This site on the sulfurtransferase TusD homolog from Haemophilus influenzae posed a mixed chemical problem: a binder had to cover a greasy helical surface while accommodating the polar and charged groups beside it. All structures and outcomes here are computed predictions, and real binding may differ.

Target sequence: MRYVIAVKSPIYGKQGAFLAYQFAESLIKKEHEISQIFFFQDGVSNGNALVYPANDEVNLQKHWQMFSITYNVPLHLCVAASQRRGVVDNLTTPTTAHYNLAEGFTIAGLGEFIAASLNADRVITL

Starting minibinder, 66 residues: SLNFKSPAEKAAKRRTLRRLLRELEEEEISSIANSRFLLRVHRILDFPPDDPIVREIQAMLRRAQQ

Structure prediction before any mutation:
């Protein structure tokens, strides 16, 4: 089946993002498809390169990056949520030389997420 | 754009769209780009302009502006 995963949980301090990653891996292992993972609200911290795990937390951002490359699954951050929380790239803020978008993530609009979700068999929010 | 070929398929897509819209908060819908997209979404998905989903989107946008 084709899935879209929406992640509103922050990368660290709560378990929702880690559970979303484990769910994404399980879907791939069961031979399902994931058209994208969409991070919104507090979930945009998953793509902030300046957010670090505590010593007892796994490096979940690295796991997302390896997952995306391995299975060719796009990692999209909501534009509005990124702007509100200070996640910046060189495409949506072209006048700054300072940007903190993590490698492998893309800032994307709501329209692409809605279109992907309407073409999916399931949409899961965590 | 998406093309829905049956009333059942269109109804299923309308239900999915409603579910997605309920997950959105003021920050997503107060963006100028997002509000413009949301006002046009019925055309992109081939819903008639008098579909109840259009009024639901407009009400959501009004609440986000208050």

Each trial made replacements in the incumbent, the best design up to that point.

## Trial 1: Glu28, Asn34, Leu38

The binder received methionine in place of Glu28, arginine in place of Asn34 and isoleucine in place of Leu38. Glu28 had grazed target Phe40, Gln41, Cys78 and Ala80, while the other two lay against target Leu110. Predicted affinity fell, and the starting design stayed. No reliable pose emerged, so contacts could not identify the cause.

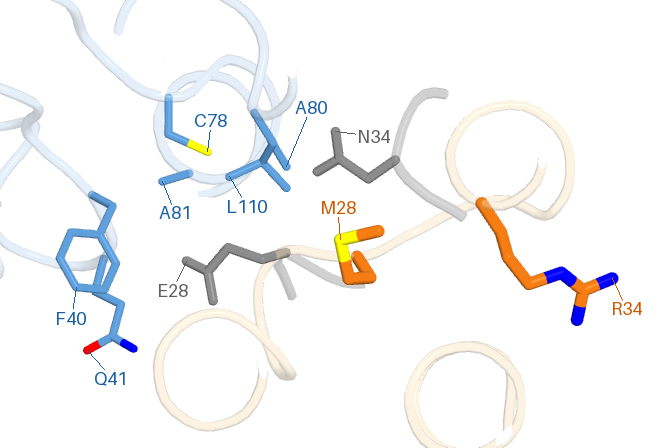
Methionine 28 and arginine 34 (orange, old side chains gray) are shown with target Phe40, Gln41 and Leu110 (blue). Dashes in these pictures mark polar contacts in a single prediction; some don't hold up in repeat predictions, and the text doesn't count them.

## Trial 2: Glu27

Serine went in place of Glu27, which had rested against target Arg84 and formed a salt bridge with Arg85. The predicted effect was strongly negative, and the binder could not be placed with confidence. A short, neutral serine probably could not stand in for a carboxylate reaching toward two arginines.

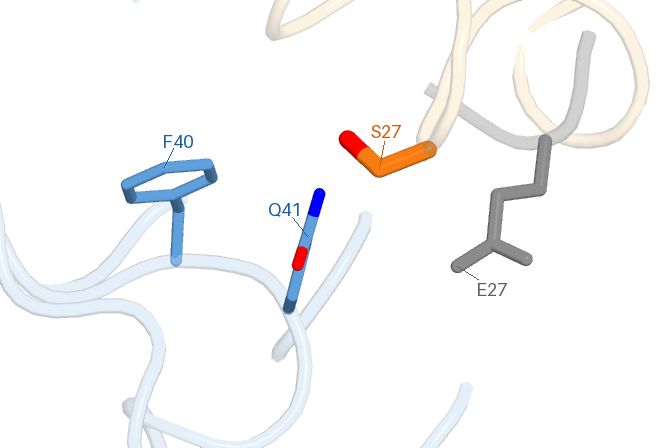
Serine in place of Glu27 appears with target Phe40 and Gln41, the old binder overlaid on the new pose.

## Trial 3: Arg19, Glu23, Glu27

This trial put glutamine in place of Arg19, which had no steady partner, and aspartate in place of both Glu23 and Glu27. On the target, Glu23 had paired with Lys8, made a backbone hydrogen bond to Gln41 and touched Thr125, while Glu27 met the arginines. The variant came out behind in the prediction, its pose uncertain. Aspartate keeps the charge but is one carbon shorter, so lost reach may have contributed.

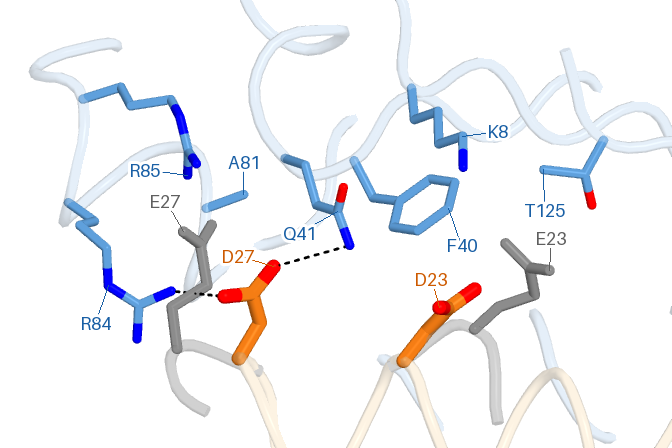
Aspartates 23 and 27 are shown with target Lys8, Gln41, Arg84, Arg85 and Thr125.

## Trial 4: Leu2, Asn3, Thr16

Next came phenylalanine in place of Leu2, proline in place of Asn3 and isoleucine in place of Thr16. Only Thr16, in helix 1, had steadily touched the target, at Leu118. The predicted effect was negative. Isoleucine kept that contact and phenylalanine reached target Ala115, but binder Glu23 left target Thr125. The contacts offered no clear explanation.

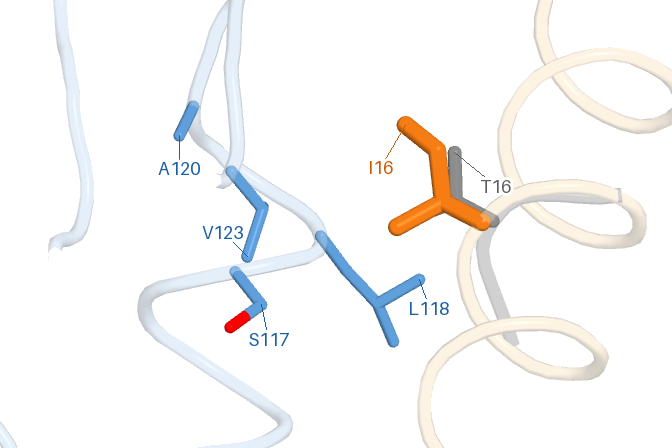
Isoleucine in place of Thr16 appears with target Ser117, Leu118, Ala120 and Val123.

## Trial 5: Glu28

Serine was tried in place of Glu28, the helix 2 residue skimming the target around Phe40 and Gln41. Predicted affinity fell, with no dependable pose. Glutamate's length or charge may have mattered more than its light contacts suggested.

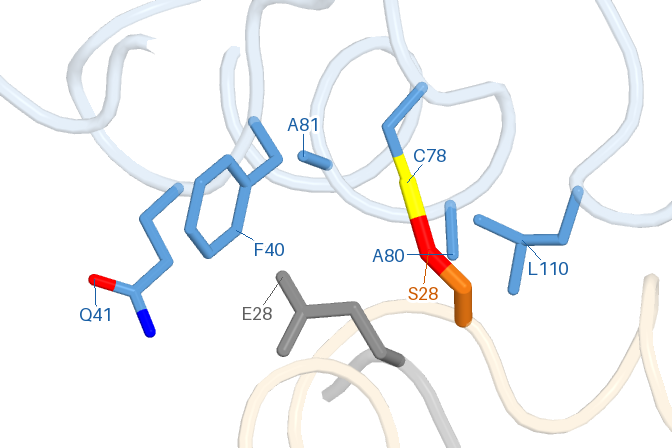
Serine in place of Glu28 is shown with target Phe40, Gln41, Cys78 and Ala80.

## Trial 6: Glu25, Ser30, Asn34

The replacements were aspartate in place of Glu25, alanine in place of Ser30 and threonine in place of Asn34. Glu25 had leaned on target Gln41 and Asn34 on target Leu110; Ser30 had no regular partner. This design came out slightly ahead in the prediction and became the incumbent.

Of the new residues, only Asp25 even brushed the target. Elsewhere, binder Leu24 gained target Phe40, Glu27 switched its salt bridge to target Arg84, and Glu23 traded target Lys8 for a hydrogen bond to Thr125. The benefit may therefore have been indirect.

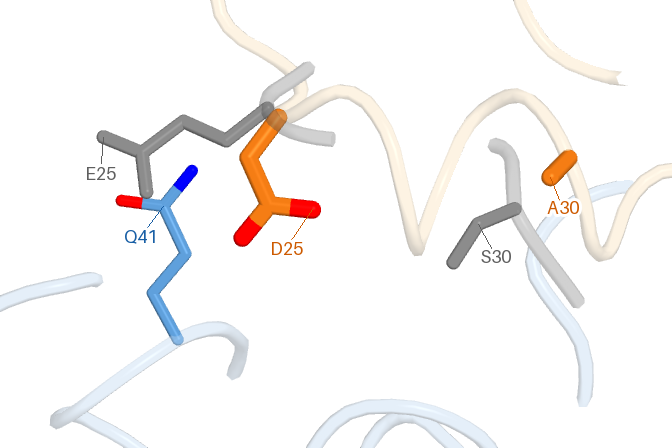
Aspartate 25 and alanine 30 are drawn with target Gln41.

## Trial 7: Glu23, Asp25, Arg40

Histidine went in place of Glu23, asparagine in place of Asp25 and tyrosine in place of Arg40. Glu23 had hydrogen-bonded to target Gln41 and Thr125, Asp25 had grazed that same glutamine, and Arg40 had covered target Gly111. Predicted affinity fell sharply, and no trustworthy pose remained. Losing Glu23's polar interactions was one plausible cause among the three changes.

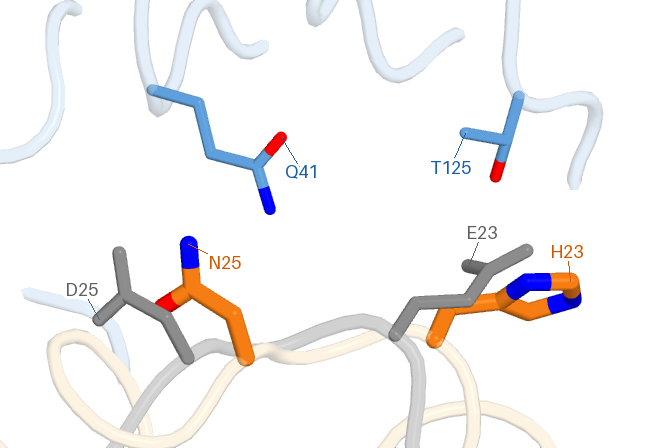
Histidine 23 and asparagine 25 appear with target Gln41 and Thr125.

## Trial 8: Ile53

In helix 4, leucine went in place of Ile53, which had no lasting target contact. The predicted effect was strongly positive, and the replacement was kept. Leucine also stayed off the target, but binder Ile44 now settled against target Ala115 and Leu118. Leucine suits helices better than beta-branched isoleucine, and it may have adjusted the binder's internal packing to present helix 3 better.

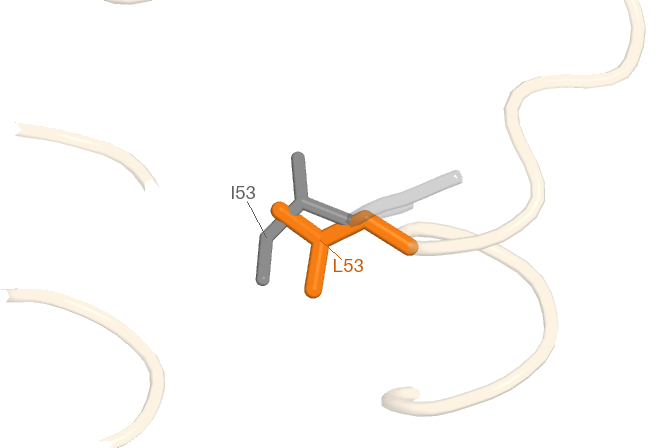
Leucine in place of Ile53 is shown, with no target residue close enough to draw.

## Trial 9: Lys5, His42, Phe47

The binder took phenylalanine in place of Lys5 and methionine in place of both His42 and Phe47. None had steadily engaged the target. Predicted affinity rose, and all three were carried forward. Phe5 lightly touched target Leu118 and Asn119, while the methionines found no partner. Binder Lys13 gained a hydrogen bond to the backbone of target Ala120, and Glu28 reached target Leu110, suggesting better seating without singling out one replacement.

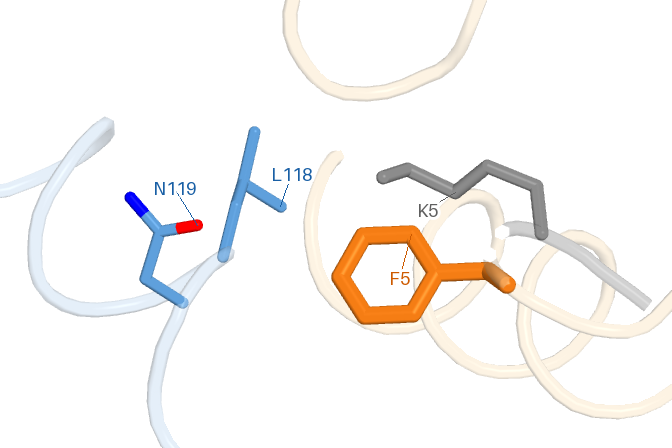
Phenylalanine in place of Lys5 appears with target Leu118 and Asn119.

## Trial 10: Thr16, Leu20, Leu24

This trial combined aspartate in place of Thr16, methionine in place of Leu20 and valine in place of Leu24. Thr16 had grazed target Val123, Leu20 had met target Phe113, and Leu24 had covered target Phe40 and Leu110. The variant came out far behind in the prediction. Valine kept both partners and methionine added target Ile114 and Ser117, but Asp16 had none, and binder Arg19 and Glu28 lost hydrogen bonds to the target backbone. Those losses, or a charge beside a nonpolar surface, may have outweighed the added packing.

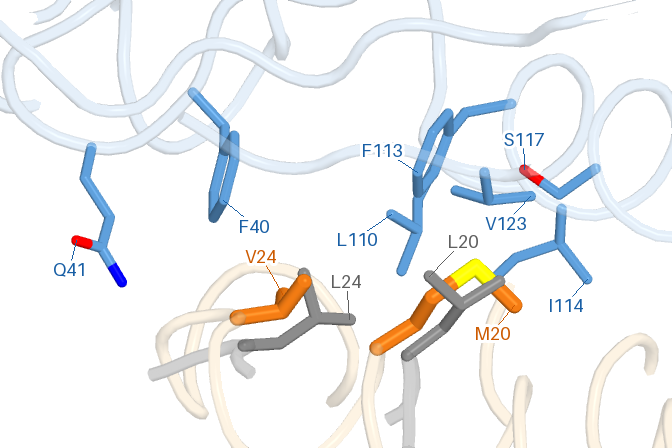
Methionine 20 and valine 24 are shown with target Phe40, Leu110, Phe113, Ile114 and Ser117.

## Trial 11: Lys10, Ile29

Arginine went in place of Lys10 and leucine in place of Ile29, both helical positions without steady target contacts. Predicted affinity rose slightly, making this the incumbent. Neither new residue engaged the target, and some contacts elsewhere disappeared, so the interface did not explain the gain. Improved helix stability was a possibility.

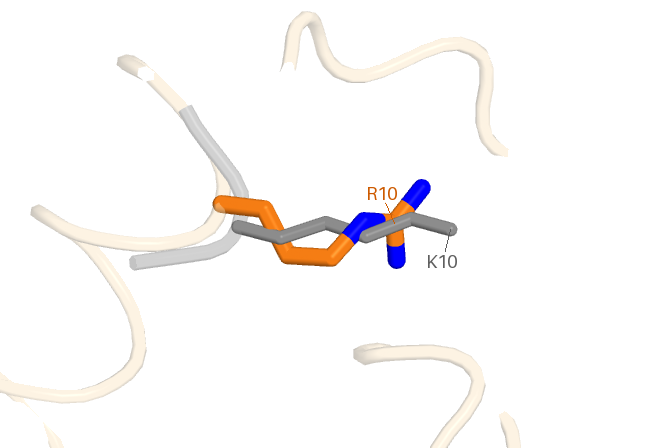
Arginine in place of Lys10 is shown, with no target residue within drawing range.

## Trial 12: Ala30

Serine returned in place of Ala30, which sat in helix 2 without a target partner. The predicted effect was negative. Serine found no partner either, but the pose shifted, and binder Lys13 and Leu17 lost their packing against target Leu118. Alanine's stronger helix preference may have helped hold the binder's shape.

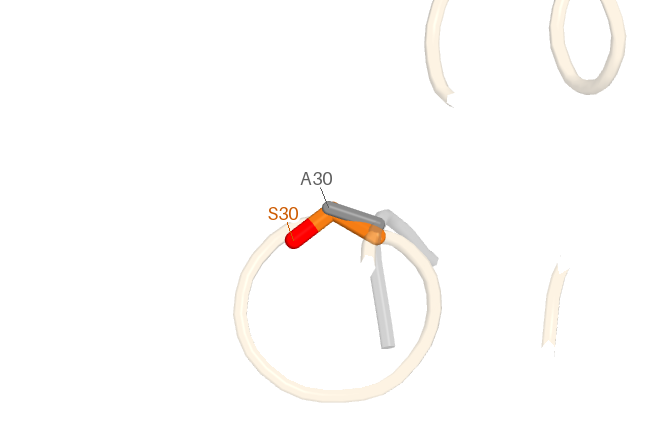
Serine in place of Ala30 appears without any nearby target residue.

## Trial 13: Leu21

Methionine was put in place of Leu21, a helix 1 residue just brushing target Ile114. Predicted affinity was essentially unchanged, so the incumbent stayed. Methionine made no steady contact, while binder Leu20 gained target Ile114 and Val123 and binder Leu24 lost target Leu110. These shifts may have roughly cancelled.

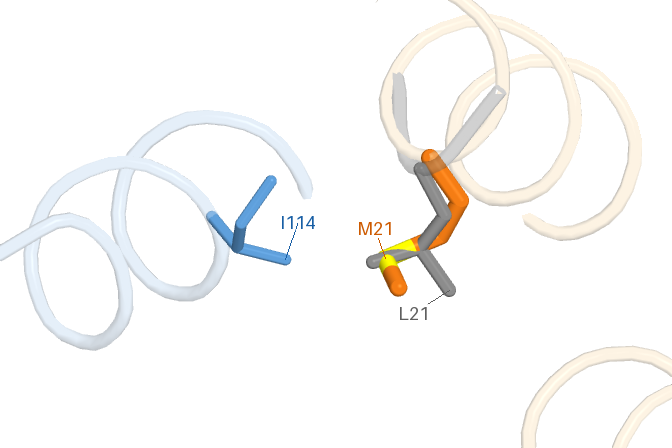
Methionine in place of Leu21 is drawn with target Ile114.

## Trial 14: Arg10, Arg19, Leu29

The replacements were lysine in place of Arg10, glutamine in place of Arg19 and isoleucine in place of Leu29. Only Arg19 had held the target, through a hydrogen bond to the Val123 backbone. The design came out behind in the prediction. That bond vanished, as did the one from binder Glu23 to target Thr125. Glutamine may have been too short, though undoing trial 11 could also have contributed.

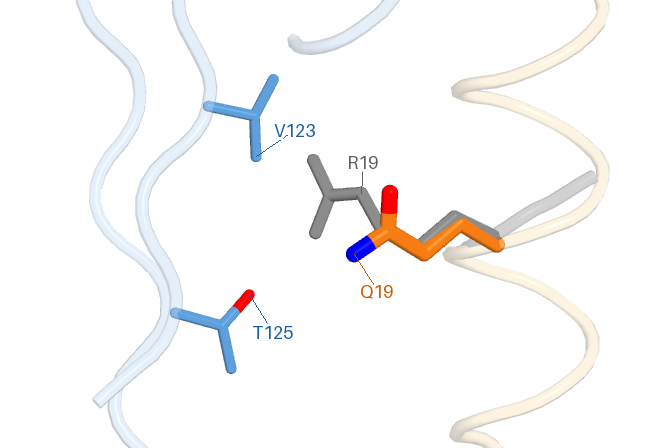
Glutamine in place of Arg19 appears with target Val123 and Thr125.

## Trial 15: Phe37

In helix 3, tryptophan went in place of Phe37, which had lain over target Gly111 and Ile114. Predicted affinity fell. Tryptophan kept only Ile114, and binder Arg40 and Ile44 both lost target Ala115. The larger ring probably fitted poorly over the glycine and disturbed the helix's approach.

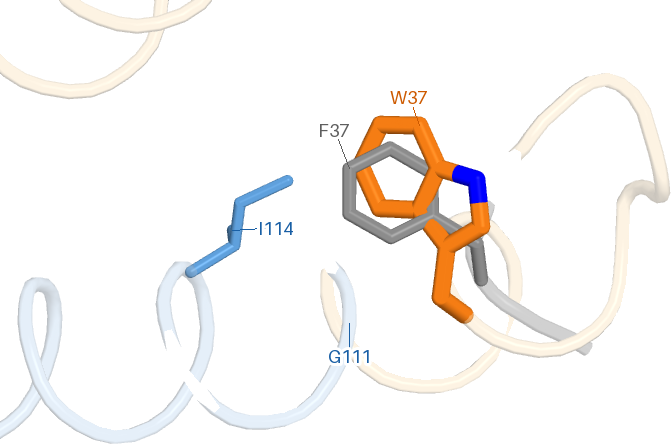
Tryptophan in place of Phe37 is shown with target Gly111 and Ile114.

## Trial 16: Arg19, Leu24, Glu28

The binder received methionine in place of Arg19, tyrosine in place of Leu24 and leucine in place of Glu28. Arg19 had bonded to the backbone of target Val123, Leu24 had covered target Phe40 and Leu110, and Glu28 had hydrogen-bonded to target Gln41 while touching Leu110. The predicted effect was strongly negative, with no reliable pose. Removing two hydrogen-bonding side chains and crowding position 24 could each have contributed.

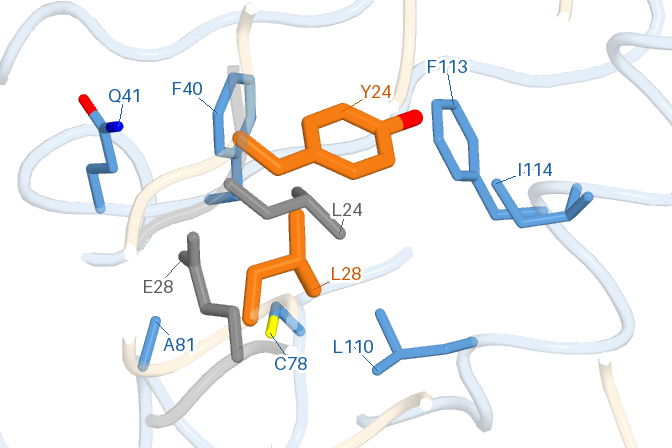
Leucine 28 and tyrosine 24 appear with target Phe40, Gln41, Leu110 and Phe113.

## The resulting design

The best design was the incumbent from trial 11, which came out far ahead of the start in the prediction and had a confidently modelled interface. It carried the new residues Phe5, Arg10, Asp25, Leu29, Ala30, Thr34, Met42, Met47 and Leu53.

Final sequence: SLNFFSPAERAAKRRTLRRLLRELDEEELASIATSRFLLRVMRILDMPPDDPLVREIQAMLRRAQQ

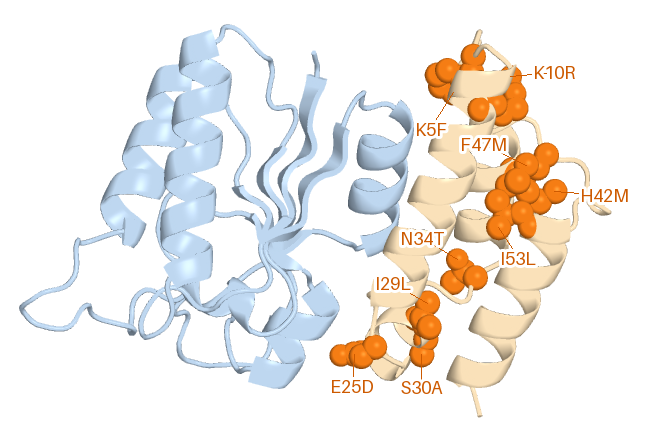
The whole final complex shows the target in pale blue, the binder in pale orange and the changed side chains as orange spheres.

## What this target wanted

The predictions favored nonpolar side chains over the target's greasy surface: binder Leu20 on target Phe113, Leu24 and Ile32 on target Leu110, Phe37 over target Gly111 and Ile114, and Leu17, Val41, Ile44 and Leu45 around target Leu118.

Around that patch, they favored long polar side chains. Binder Glu27 paired with target Arg84, Glu23 hydrogen-bonded to target Thr125 and Glu28 to target Gln41. Binder Lys13 and Arg19 reached the target backbone, and Arg40 paired with target Glu112.

The predictions disfavored serine at binder positions 27, 28 and 30 and tryptophan at 37. Shorter acids at 23 and 27, aspartate at 16 and replacements at 19 or 24 also looked unfavorable, although they were tested only in combinations. The predicted gains came from keeping the main contact residues and changing those around and behind them, most clearly with leucine at 53.